Mutating a nanobody against a Verrucomicrobiae DUF5666 domain-containing protein

The starting design is a nanobody (VHH) modelled against the strands and neighbouring loops of a DUF5666 domain-containing protein from Verrucomicrobiae. None of these binders has been made or assayed, and all structures and outcomes are computed.

Target sequence: MKKLIALAAALMVANASYAGCGLKVPVSGEVKAYSAEKKELTVGTTAVTLAATVKITDAQGKEVKAADLVGKKVTVSTDKHNKKGESVAIQK

Starting design: QVQLQESGGGLVQAGGSLRLSCAASGTISSFDFMGWYRQAPGKEREFVATINSDGVPLYADSVKGRFTISRDNAKNTVYLQMNSLKPEDTAVYYCAVSLDYYSDEDYWGQGTQVTVSS

Predicted structure:
Amino acid sequence: MKKLIALAAALMVANASYAGCGLKVPVSGEVKAYSAEKKELTVGTTAVTLAATVKITDAQGKEVKAADLVGKKVTVSTDKHNKKGESVAIQK
Amino acid sequence: QVQLQESGGGLVQAGGSLRLSCAASGTISSFDFMGWYRQAPGKEREFVATINSDGVPLYADSVKGRFTISRDNAKNTVYLQMNSLKPEDTAVYYCAVSLDYYSDEDYWGQGTQVTVSS
């Protein structure tokens, strides 16, 4: 059910986004805040919305929660076109 | 407003190395992100590597450990050092740049052919 809903929304918006993909880019810096309501991670001065499927790991590759990121230096792998964070890793 | 000049492509034997360069010129003097994509015949364009203005890179899993991206901010130039080349690395390699995270405009080069013979 959620896949079908996401697929329908993706067809209306993501056809343009999906077909015209922007760069995959690293956003890096200290996490200043996390909003669970918005699913939004503030990295330095950049606000990154996290994808629902985001993978969040510590410096050893162990899964951690987004709330544990505040105050850590991270690298977020993003798709600049849809502006979603696809993975977050605490810097070593 | 941005012109991208790629160089360094060519024919190389498997196990060999190439270094790609891409210089950006025009009215825009700095870019937060510079990177490389590639497209093999019959395949979709795929991500290779990107580097931000602080020198933090991102790589596709297929090239980690073999390719190194770097940039010279004073020259607005991005480089891709490709070592241990394999026939499956054969593709047209495209340079791409973007002003910042929020900009919707990305700029793309015309591509340079890399051919890796077995």

Numbering is sequential along each chain rather than by an antibody scheme. The binder's F33 (CDR1), F47 (framework) and T50, N52, V56 and L58 (CDR2) line the target strand from K24 to S28. Framework residues Y37 and W108 meet target L23, with Y37 also hydrogen bonding to the backbone on either side of it. In CDR3, Y101 lies among target V27, T46, V48, T78 and K83, while D104 and D106 form salt bridges with target K83 and K80, respectively. Each trial mutates the working design, meaning the best one so far.

Trial 1. L58->E + D106->L. L58 rests against target K24, V25, P26 and S77, and D106 touches target L23 while pairing with K80. Computed binding goes down sharply, and the starting design stays. E58 hydrogen bonds to target S77 but leaves K24 and V25, as does binder T50, and L106 cannot form the salt bridge. Lost nonpolar contact or lost charge pairing could be responsible, and the trial does not separate them.

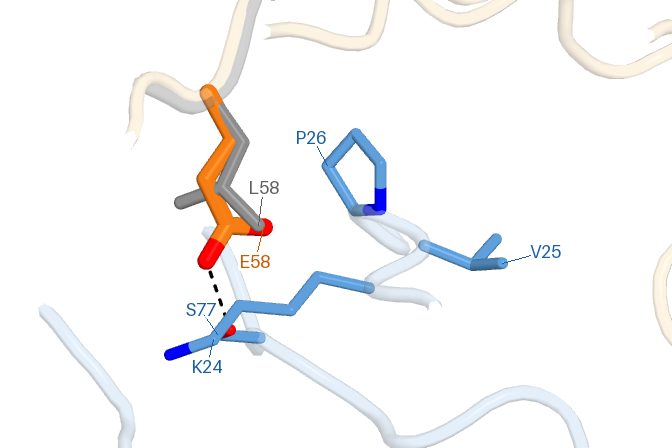
L58->E beside target K24, V25, P26 and S77, with the old side chain in gray, the new one in orange and target residues in blue. Each close-up shows one of several predicted models, with close polar atoms joined by dashes; the discussion ignores those that don't recur across predictions.

Trial 2. Y101->F. The tyrosine contacts target V27, T46, V48, T78 and K83 and hydrogen bonds to the K83 backbone. The mutation is predicted to be neutral and is not kept. Phenylalanine has the same neighbours without the hydrogen bond, suggesting that the ring matters more than the hydroxyl.

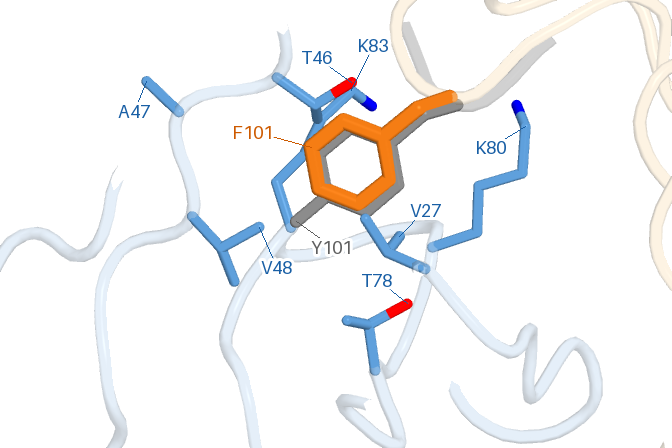
Y101->F among target V27, T46, A47, V48, T78, K80 and K83.

Trial 3. T50->M. This CDR2 threonine lies along target K24, V25 and P26, hydrogen bonding to the K24 backbone. The modelled interaction gets stronger, and M50 enters the working design. Methionine gives up the hydrogen bond and touches target L23, V25 and P26. A longer, flexible, nonpolar side chain probably suits this hydrophobic stretch better.

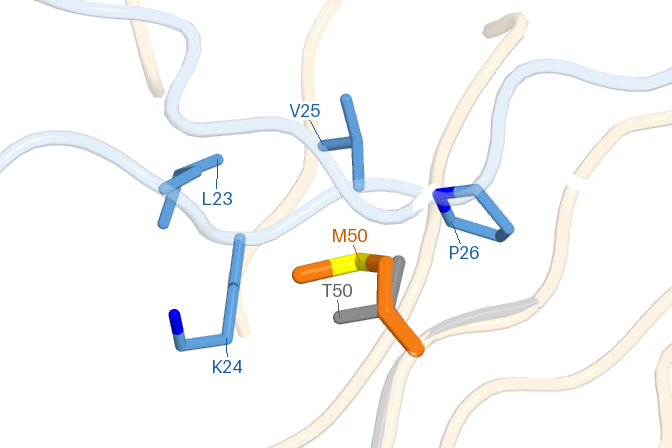
T50->M with target L23, K24, V25 and P26, the old binder laid onto the new pose.

Trial 4. D106->E. The CDR3 aspartate touches target L23 and forms a salt bridge with K80. The variant ranks about the same, so D106 stays. Glutamate remains against target L23, but the salt bridge and binder S98's hydrogen bond to target K80 disappear. Binder Y101 gains contact with target V48 and a backbone hydrogen bond to K80, which may offset the losses.

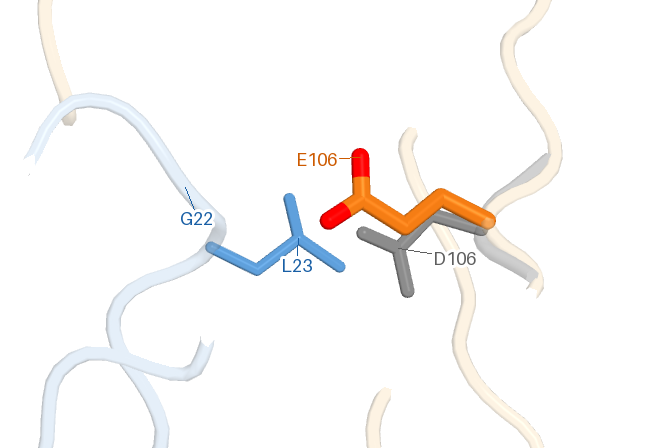
D106->E near target G22 and L23, with the old binder superimposed on the new pose.

Trial 5. S98->A + Y101->W. In CDR3, S98 touches and hydrogen bonds to target K80, while Y101 meets target V27, T46, T78 and K83. The pair is predicted to stabilize the complex, and both mutations are carried forward. A98 still touches target K80 without the hydrogen bond, and W101 extends the tyrosine's footprint to target V25, V48 and K80. Binder D104 loses its salt bridge in this model. The larger ring plausibly fills the site better, though neither mutation can be credited alone.

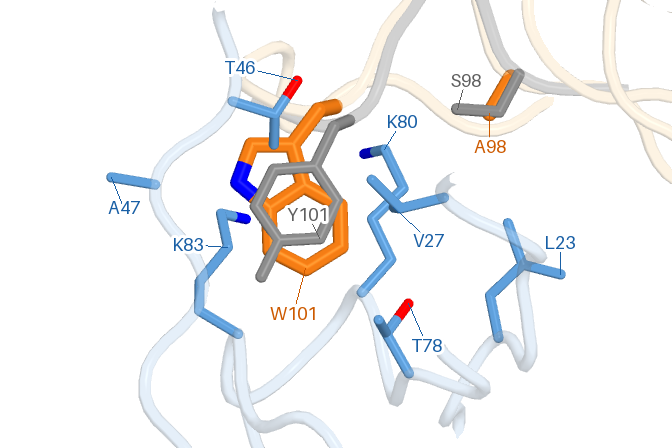
S98->A + Y101->W with target L23, V27, T46, A47, T78, K80 and K83.

Trial 6. N52->S. The CDR2 asparagine sits against target P26 and hydrogen bonds to its backbone and to S28. Computed binding goes down, so N52 is retained. Serine only grazes target P26 and makes neither bond, probably because it is too short to reach the strand.

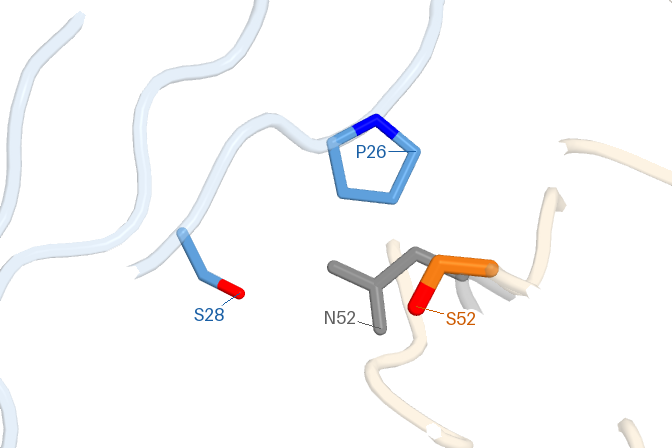
N52->S beside target P26 and S28.

Trial 7. D106->E, now alongside A98 and W101. The aspartate again contacts target L23 and pairs with K80. This time the mutation is predicted to be beneficial, and it joins the working design. E106 stays against target L23 and trades the salt bridge for a hydrogen bond to H81, while binder Y37 gains contact with target C21. The longer reach to the histidine may explain the gain. That bond is absent in trial 4, so the value of this mutation appears to depend on the rest of CDR3.

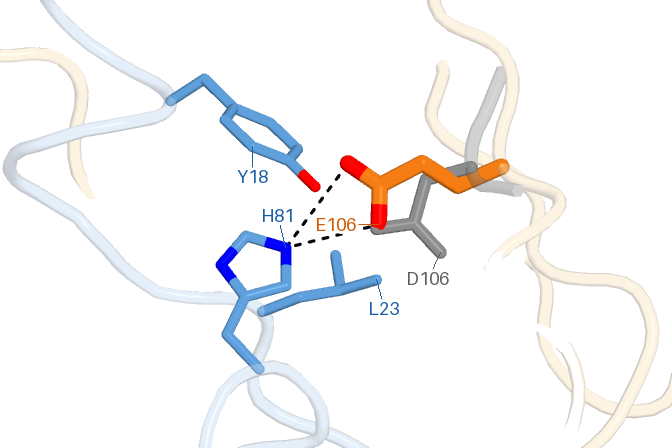
D106->E with target Y18, L23 and H81, the old binder overlaid on the new pose.

Trial 8. A98->W + E106->L. A98 touches target K80, and E106 meets target L23 and hydrogen bonds to H81. The variant ranks far worse and is dropped. W98 reaches target L23, V25 and K80, but L106 cannot bond to the histidine. Binder F33 and D100 also lose their contacts with target K80, and binder L58 leaves target V25. Crowding by the tryptophan, loss of the polar group at 106, or both could account for the result.

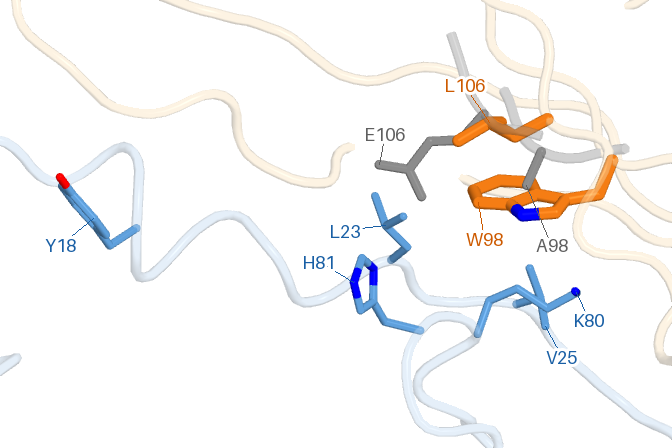
A98->W + E106->L among target Y18, L23, V25, K80 and H81.

Trial 9. S103->E. This CDR3 serine hydrogen bonds to target K80 through its own backbone. Computed binding is essentially unchanged, and S103 stays. Glutamate keeps that bond and adds no contact, as expected if the side chain contributes little here.

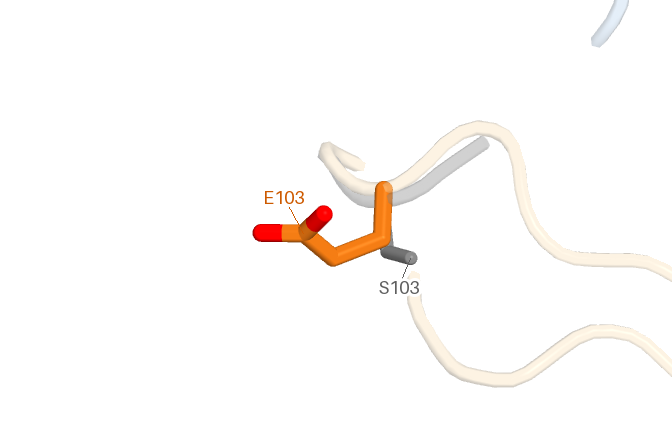
S103->E, with no target residue close enough to be drawn.

Trial 10. F33->L. The CDR1 ring lies against target V25, P26 and K80. The modelled interaction gets much weaker, so F33 is kept. Leucine still meets target V25 and K80 but misses P26, and the hydrogen bonds from binder N52 to target P26 and from binder D100 to target K80 are lost. Aromatic rings stack well on proline, and this one may also hold its neighbours in position.

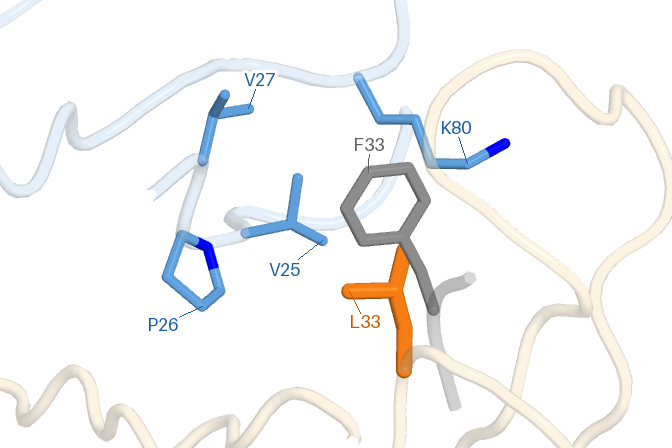
F33->L beside target V25, P26, V27 and K80.

Trial 11. N52->R. The asparagine hydrogen bonds to the target's P26 backbone and to S28. The mutation is predicted to be strongly deleterious and is discarded. No reliable binding arrangement emerges, so the arginine's contacts cannot be read. Together with trial 6, this suggests a need for a polar group of about asparagine's length.

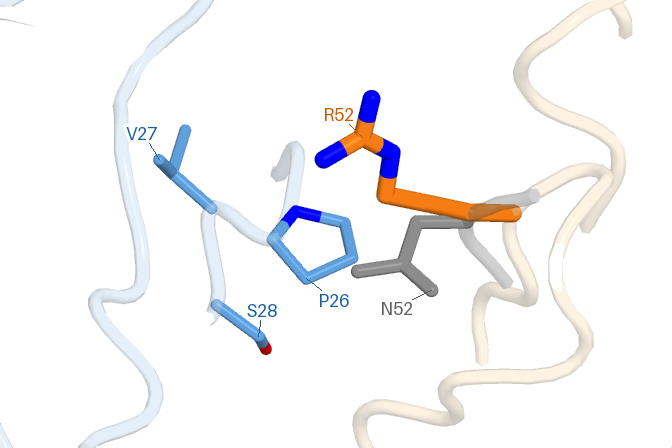
N52->R with target P26, V27 and S28.

Trial 12. M50->Q. In the working design, methionine covers target V25 and P26. Computed binding falls steeply, and M50 stays. The placement of this variant is too uncertain to assign contacts. Glutamine is similar in length but polar, so this result and trial 3 both point toward a preference for nonpolar character.

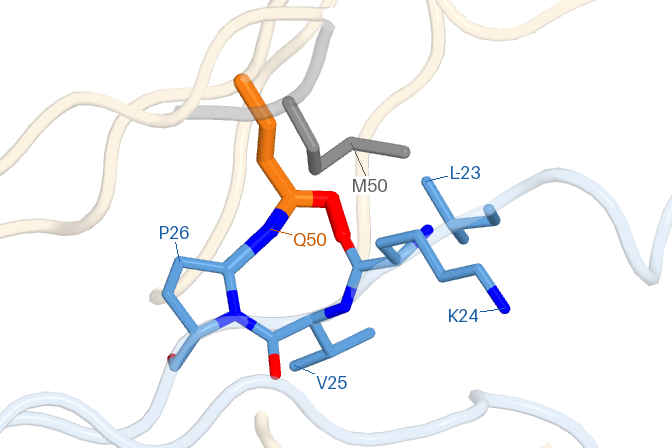
M50->Q near target L23, K24, V25 and P26.

Trial 13. D104->W. In the current model, this CDR3 aspartate again forms a salt bridge with target K83. The mutation is predicted to destabilize the complex greatly and is not adopted. Tryptophan touches target V25, K80 and K83, but the binder shifts, separating its F33, Y37 and M50 from target K80, C21 and V25, respectively. The added bulk seems to disturb the wider fit while also removing a charge pair.

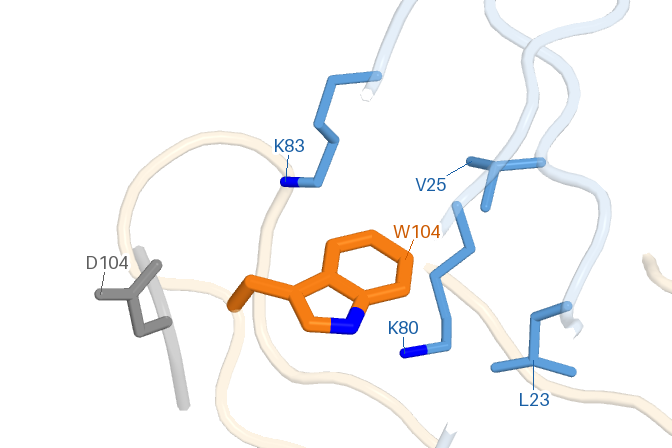
D104->W among target L23, V25, K80 and K83.

Trial 14. W101->H. The tryptophan spans target V25, V27, T46, V48, T78, K80 and K83. The variant ranks far worse, leaving W101 in place. The binder moves, and histidine gains a hydrogen bond to the target A47 backbone but no longer reaches V25, V27 or T78. Since phenylalanine matches tyrosine in trial 2, the likely problem is a ring too small and polar for this site.

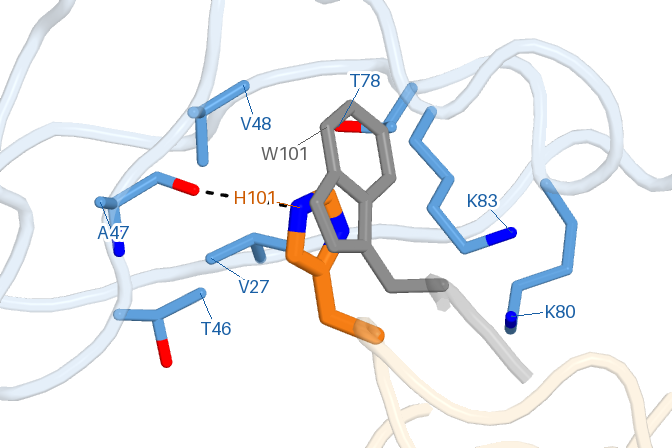
W101->H with target V27, T46, A47, V48, T78, K80 and K83.

Trial 15. D100->A. This CDR3 residue uses its backbone to hydrogen bond to target K80. The predicted effect is neutral, and D100 is retained. Alanine makes the same bond, so the acidic side chain appears dispensable.

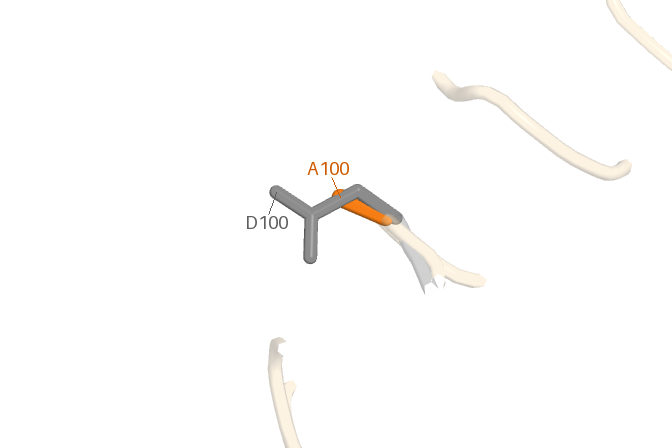
D100->A, with the old binder laid onto the new pose and no target residue near enough to draw.

Trial 16. I51->T. The CDR2 isoleucine only brushes target P26. The modelled interaction holds about steady, and the working design is unchanged. Threonine is just as peripheral, which probably explains why the swap matters little.

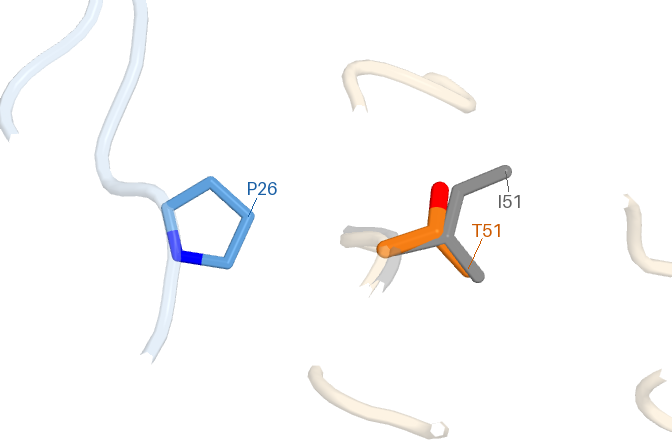
I51->T beside target P26.

The best design overall is the one from trial 7, carrying T50->M + S98->A + Y101->W + D106->E. It ranks far better than the start, and its interface is predicted with confidence.

Final design: QVQLQESGGGLVQAGGSLRLSCAASGTISSFDFMGWYRQAPGKEREFVAMINSDGVPLYADSVKGRFTISRDNAKNTVYLQMNSLKPEDTAVYYCAVALDWYSDEEYWGQGTQVTVSS

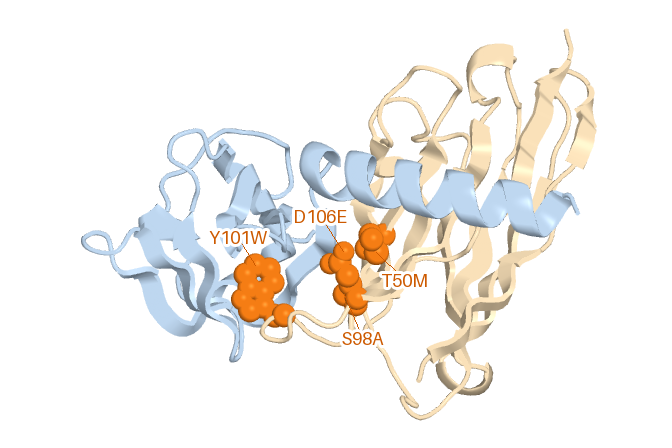
The whole final complex, with the target in pale blue, the binder in pale orange and side chains that differ from the start as orange spheres.

The predictions favor a binder that covers the target's L23, V25, P26 and V27 with nonpolar side chains. That means an aromatic F33 against the proline, a hydrophobic M50 along the same strand, and a large aromatic at binder position 101, with tryptophan paired with a small A98 ranking best. They also favor polar groups with suitable reach: N52 for target P26 and S28, D104 for target K83, and, once A98 and W101 are present, E106 for target H81. Binder Y37, F47 and W108 contribute framework contacts but are not varied, while positions 51, 100 and 103 tolerate the substitutions tried without gain.

The predictions disfavor leucine at binder position 33, glutamine at 50, a shorter or much longer side chain at 52, a small polar ring at 101 and bulk at 104. Leucine at 106 also fares poorly with either E58 or W98, though its own share is unresolved. Throughout, a new contact is not enough to improve computed binding when it comes at the cost of the fit along the target's K24 to S28 strand.